# A nanobody against bacterial DNA polymerase III subunit alpha

Target sequence: MAGRLVTIKYVRTIKNEIMHFGTFFDSTGEFFDTVHFPQSLKNYPFRGDGVYLILGKVVEEFGFPSLEVKKMAKLPYKPSPKA

Starting nanobody: QVQLVESGGGPVEAGGSLRLSCAASGRTFDIFLEAWFRQAPGKEREFLSVLKIPFGRTSIADSVKGRFTMSRDPAKITVYLQMNGLKPEDTAVYYCAARLVYSYGPRGSDEDGLDWGQGTQVTVSS

The site on the polymerase subunit consisted mostly of β-strands and their connecting loops. It offered nonpolar side chains, including Ile14, Phe21, Phe62 and Phe64, alongside acidic Asp33 and Glu61. Numbering is sequential along each chain, without an antibody scheme, and residues in the text below are the nanobody's unless assigned to the target. All structures and effects came from computational prediction, and none was confirmed by experiment.

## The strand face and its edges

The first mutant, F55V with G105D, was expected to reduce affinity. In CDR2, Phe55 had covered target Thr7, Lys9, Phe21, Gly22 and Thr23, while Gly105 had no consistent partner. Valine may have been too short for that surface, but the mutant could not be placed reliably, and the added charge could also have mattered.

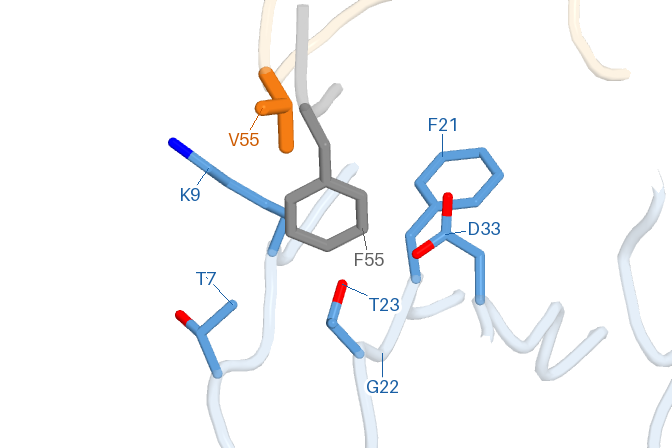
F55V overlaid on the earlier pose near target Lys9, Phe21 and Thr23, with the old side chain gray, the new one orange and target residues blue. Here and below, any dashes link polar atoms that lie close in one sampled model; the text follows the consensus of the predictions, so the two can differ.

For D30E, R57S, Y102K and D110N together, the predicted effect was negative. Arg57 had formed a salt bridge with target Asp33, Tyr102 had rested against target Ile14, and Asp110 had hydrogen-bonded to the backbone of target Phe62. Serine cannot form a salt bridge, and lysine brings charge to a nonpolar contact, though the uncertain pose left the cause open.

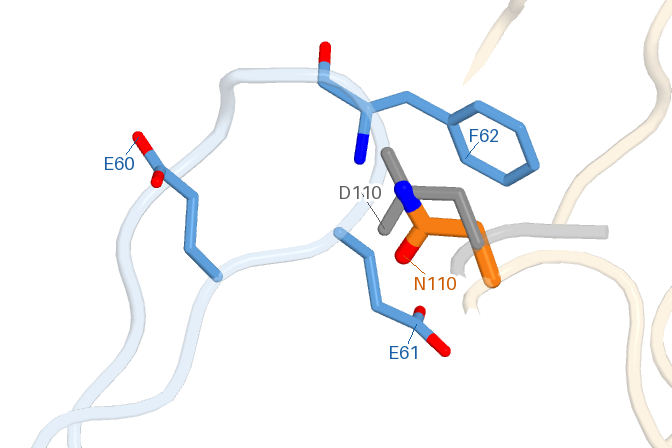
D110N beside target Glu60, Glu61 and Phe62.

Combining F55Y, S103P, Y104F and L114V was expected to lower affinity. Tyrosine added a hydroxyl to the ring lying over target Phe21, while the other substitutions altered CDR3 positions with little or no contact. No dependable pose emerged, and the old contacts did not explain the result.

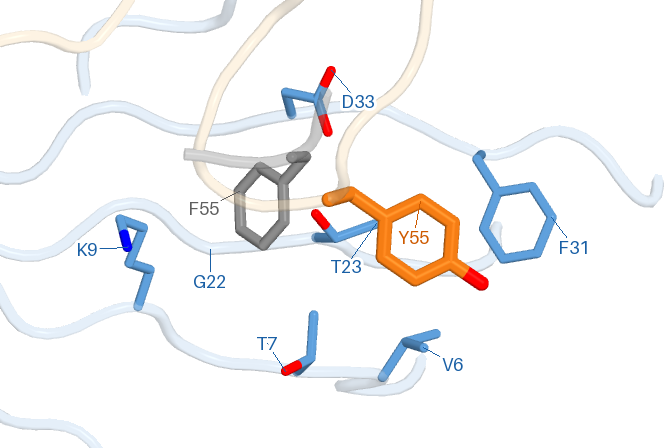
F55Y near target Thr7, Lys9, Thr23 and Asp33.

R57S with P106G had a negative predicted effect. Besides pairing with target Asp33, Arg57 had leaned on target Phe64; Pro106 had no stable contact. The new arrangement was unresolved, but losing the charge pair or loosening CDR3 with glycine could each have been costly.

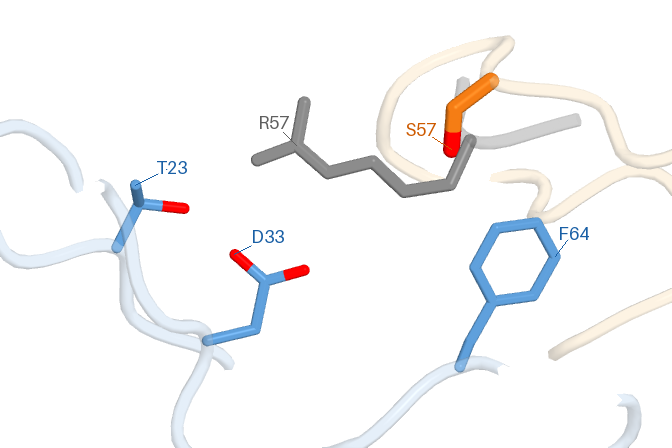
R57S overlaid on the earlier pose near target Asp33 and Phe64.

Affinity was expected to fall with L33F and Y102L. Leu33 had touched target Phe62, and Tyr102 target Ile14. Both replacements were hydrophobic, so shape may have mattered, although the modelled placement was too uncertain to show how.

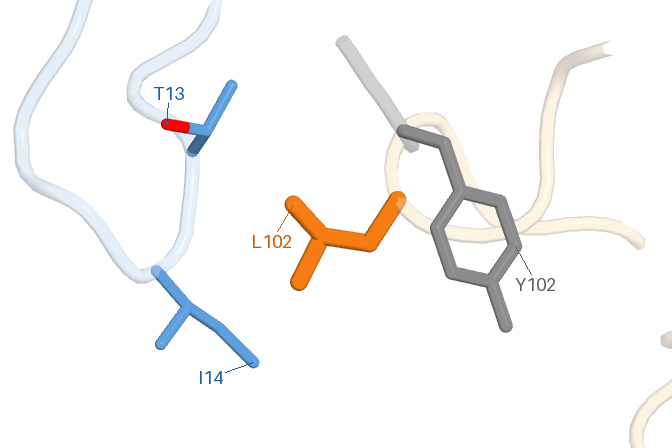
Y102L beside target Thr13 and Ile14.

## CDR1 and CDR2 around target Phe21

D30S, F32Y and P54V together were expected to enhance affinity. Asp30 had only grazed target Val11, whereas Ser30 hydrogen-bonded to the backbone of target Arg12 and Thr13. Tyr32 kept the ring contact with target Phe21 and gained a hydrogen bond to target Glu61. Val54 met target Phe21 as proline had, while Phe55 lost touch with target Thr7 and Gly22. The new hydroxyls plausibly helped by finding polar partners, though no substitution was tested alone. This became the best design so far, and the next mutants carried all three changes as their starting point.

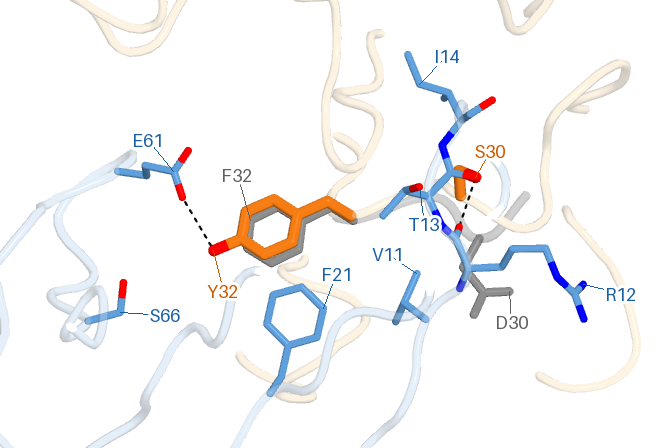
D30S and F32Y with target Arg12, Thr13, Phe21 and Glu61.

The predicted effect of S30Y, R57G, Y104H and D110L was strongly negative. The mutant replaced the serine that bonded to the target backbone, the arginine paired with target Asp33 and the aspartate at target Phe62. No reliable pose was found, but disturbing several polar anchors at once was a likely cause.

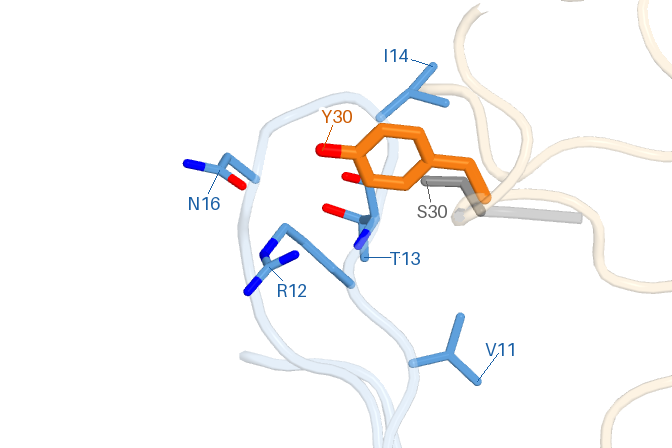
S30Y overlaid on the earlier pose near target Arg12, Thr13 and Ile14.

Y32R with V54K was expected to reduce affinity sharply. Both original residues had lain against target Phe21. Long, charged side chains probably suited that aromatic surface poorly, even with target Glu61 available to arginine, though their placement remained uncertain.

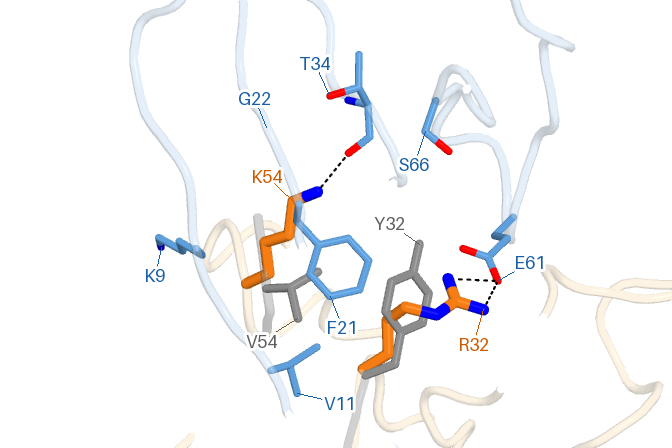
V54K and Y32R near target Lys9, Phe21 and Glu61.

For S30E, L33P, V54E and Y102N, the predicted effect was large and negative. Nonpolar contacts with target Phe62, Phe21 and Ile14 had depended on Leu33, Val54 and Tyr102, respectively. Polar replacements and a backbone-constraining proline may have undermined them, but there was no trustworthy pose to inspect.

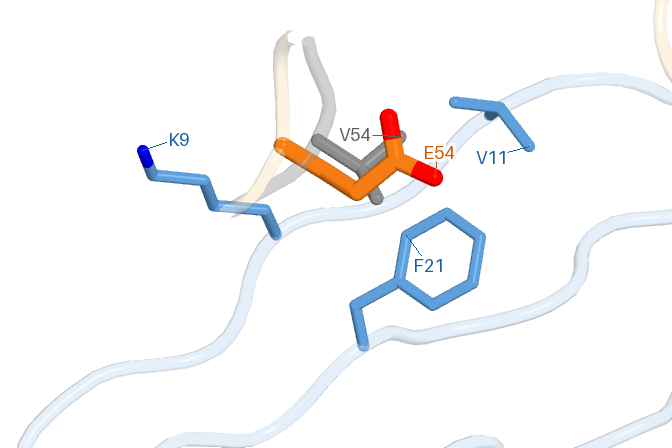
V54E near target Lys9, Val11 and Phe21.

## The aromatic patch and the acidic residues

A mutant carrying R27M, V50Y and V54S was expected to reduce affinity. Arg27 had hydrogen-bonded to the backbone of target Ile14, a residue that methionine merely touched. Tyr50 met target Phe62 and Phe64 as valine had, Ser54 contacted target Lys9 and Phe21, and Lys52 gained a hydrogen bond to target Ser66. Those additions apparently did not offset the lost backbone bond or the more polar residue beside target Phe21.

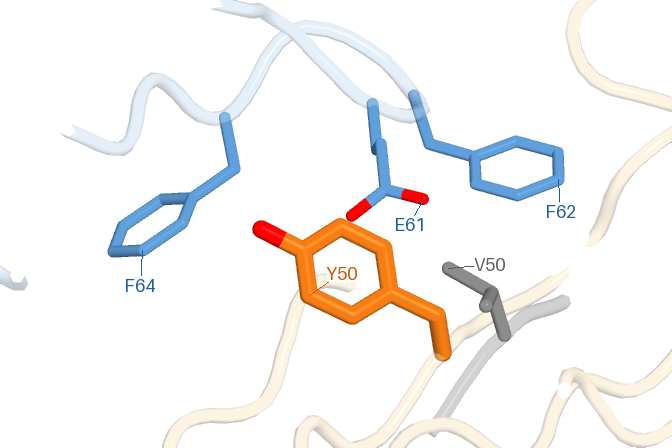
V50Y beside target Glu61, Phe62 and Phe64.

V54A with R99L had a strongly negative predicted effect. Alanine offered less surface to target Phe21, and leucine could not reproduce the salt bridge from Arg99 to target Glu61. Either loss could have contributed, and the complex could not be modelled with confidence.

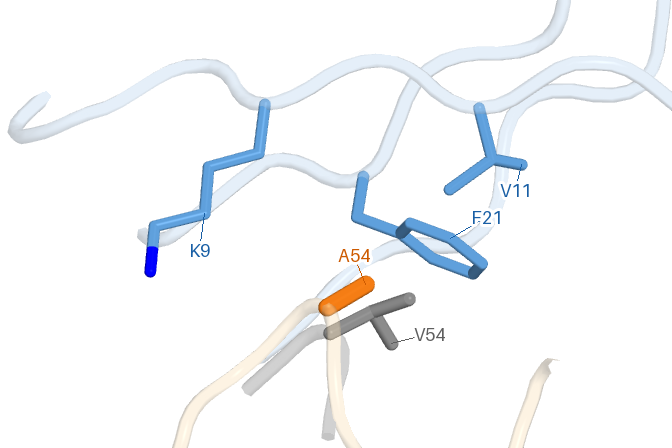
V54A near target Lys9, Val11 and Phe21.

A large drop in affinity was expected from Y32M, V50P and R107Y. Methionine lacked the ring and hydroxyl with which Tyr32 had engaged target Phe21 and Glu61. Proline may have distorted the backbone where Val50 had met target Phe62 and Phe64, while Arg107 had no regular partner to lose. The resulting pose was unreliable.

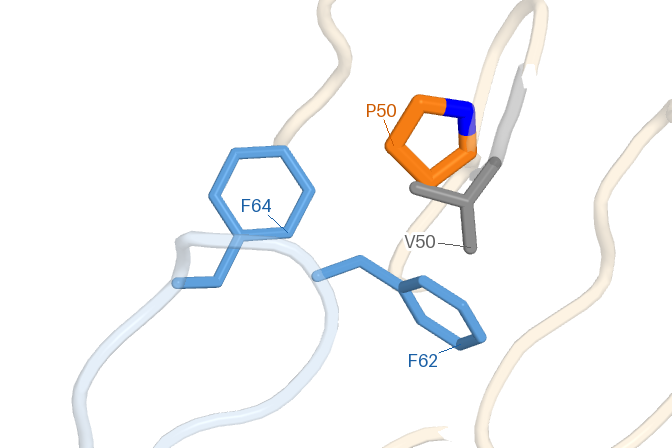
V50P beside target Phe62 and Phe64.

R27L, S30W, V101F and Y102V were together expected to lower affinity. Val101 had nestled among target Val11, Thr13, Met19 and Phe21, and Ser30 had sat close to the target backbone. Large rings may have crowded both places, although no clear pose supported this, and the contacts of Arg27 and Tyr102 with target Ile14 were also at stake.

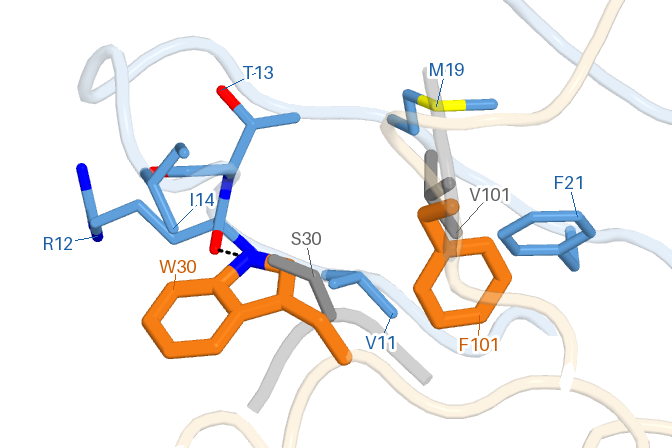
V101F and S30W near target Val11, Thr13, Met19 and Phe21.

The predicted effect was negative for F29I, L33I, R99Y and L100F. Three substitutions reshaped the residues touching target Arg12, Phe62 and Ile14, and R99Y removed the charge facing target Glu61. That lost pairing was one plausible cause, with the new contacts undetermined.

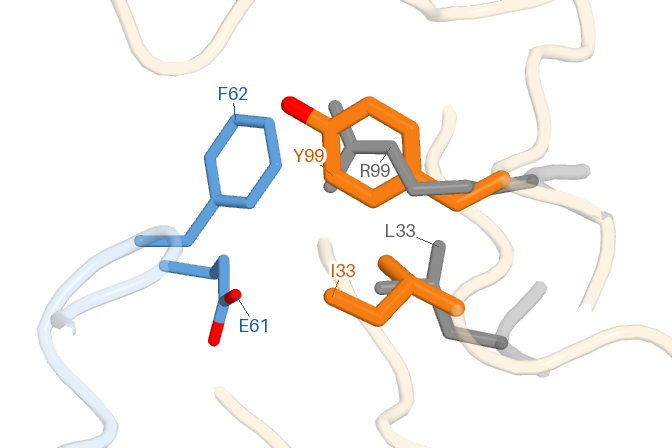
L33I and R99Y beside target Glu61 and Phe62.

V54E, R57Y and R99V were expected to reduce affinity greatly. They removed the arginines paired with target Asp33 and Glu61 and added an acid at the position facing target Phe21. Poorer charge complementarity was a reasonable inference, though the mutant had no well-defined placement.

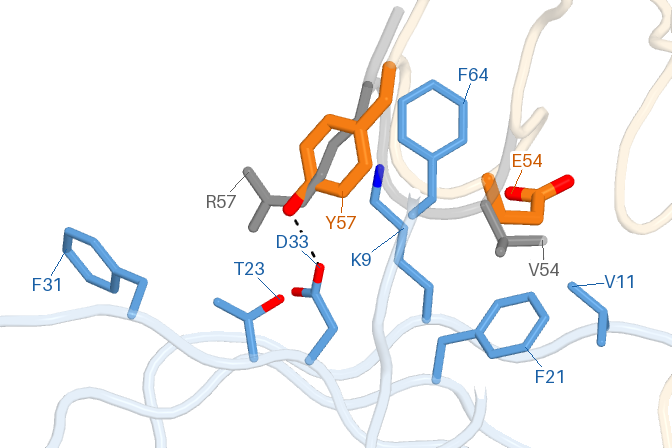
R57Y and V54E near target Phe21, Asp33 and Phe64.

## CDR3 and its neighbors

For K52N, F55L, V101A and P106F, the predicted effect was positive. Asn52 gave up lysine's salt bridge to target Glu61, and Leu55 kept the contacts Phe55 had by then, with target Phe21 and Asp33. Ala101 no longer reached target Met19 or Phe21, but its backbone hydrogen-bonded to that of target Ile14, perhaps because a smaller side chain allowed a closer approach. Where Pro106 had been unengaged, Phe106 lay against target Val35, Phe37, Val59, Glu61 and Glu68. Ser103 also gained a hydrogen bond to target Thr13 and contact with target Pro38. A broader CDR3 footprint probably outweighed the losses, though the substitutions could not be credited separately. All four were kept in the new best design so far.

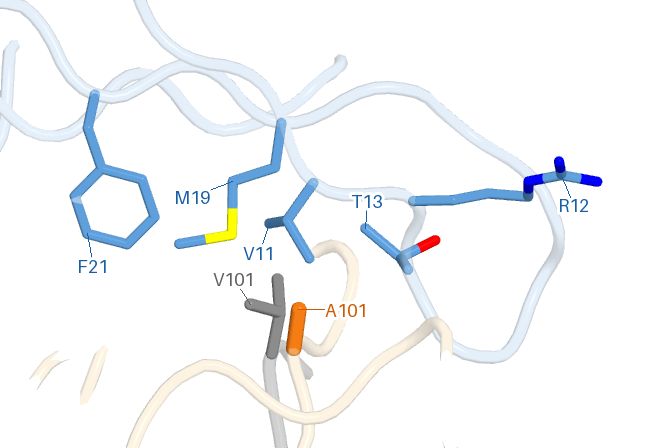
V101A near target Val11, Thr13, Met19 and Phe21.

E34M with L100Q was expected to enhance affinity. Neither residue at position 34 held a steady contact, and Gln100 touched target Ile14 as leucine had. Ser30 lost its hydrogen bonds to the target backbone and instead rested against target Thr13. The contacts did not explain the predicted gain, and both substitutions were retained.

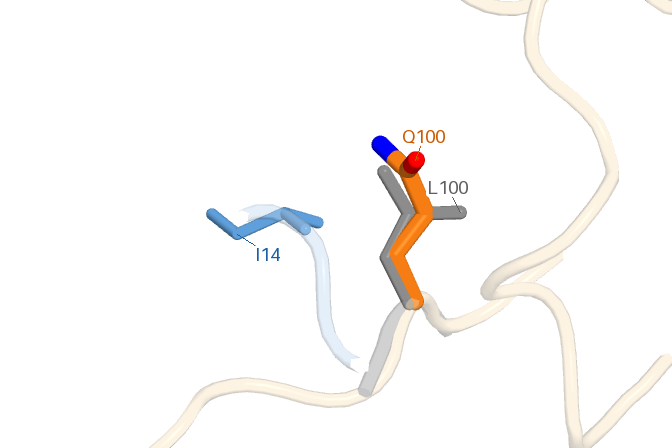
L100Q beside target Ile14.

## The whole interface

That mutant was the best overall, combining D30S, F32Y, E34M, K52N, P54V, F55L, L100Q, V101A and P106F. Its predicted affinity was far above that of the starting nanobody, with moderate confidence in the modelled interface.

Final nanobody: QVQLVESGGGPVEAGGSLRLSCAASGRTFSIYLMAWFRQAPGKEREFLSVLNIVLGRTSIADSVKGRFTMSRDPAKITVYLQMNGLKPEDTAVYYCAARQAYSYGFRGSDEDGLDWGQGTQVTVSS

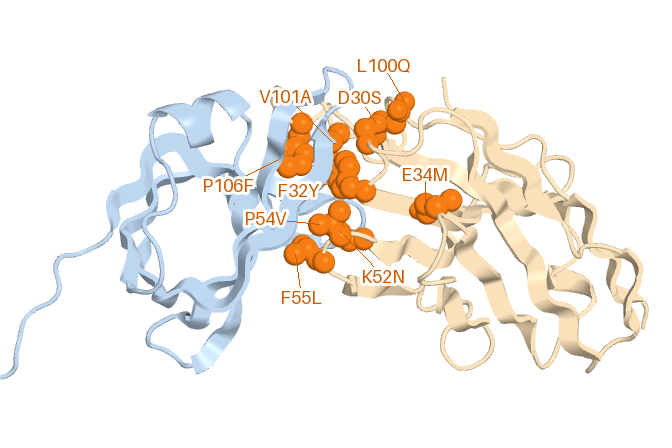
The final complex, with the target pale blue, the nanobody pale orange and side chains that differ from the start as orange spheres.

Because substitutions always came in groups, preferences at single positions remained inferences. The predictions favored nonpolar cover for the target's aromatic residues: Val54, Leu55 and the ring of Tyr32 at target Phe21, and Leu33, Phe37, Phe47 and Val50 around target Phe62. They favored arginines at 57 and 99 for target Asp33 and Glu61, a hydroxyl at 32 for the same glutamate, and Asp110 for the backbone of target Phe62. The salt bridge from position 52 appeared dispensable.

Along target Thr13 and Ile14, the predictions favored small residues at 30 and 101, a hydrogen-bonding serine at 103 and tyrosine at 102. A large hydrophobic ring at 106 suited the patch around target Val35, Phe37 and Val59. They disfavored designs that removed either arginine, put charge at 54, added bulk at 30 or 101, or placed proline at 33 or 50.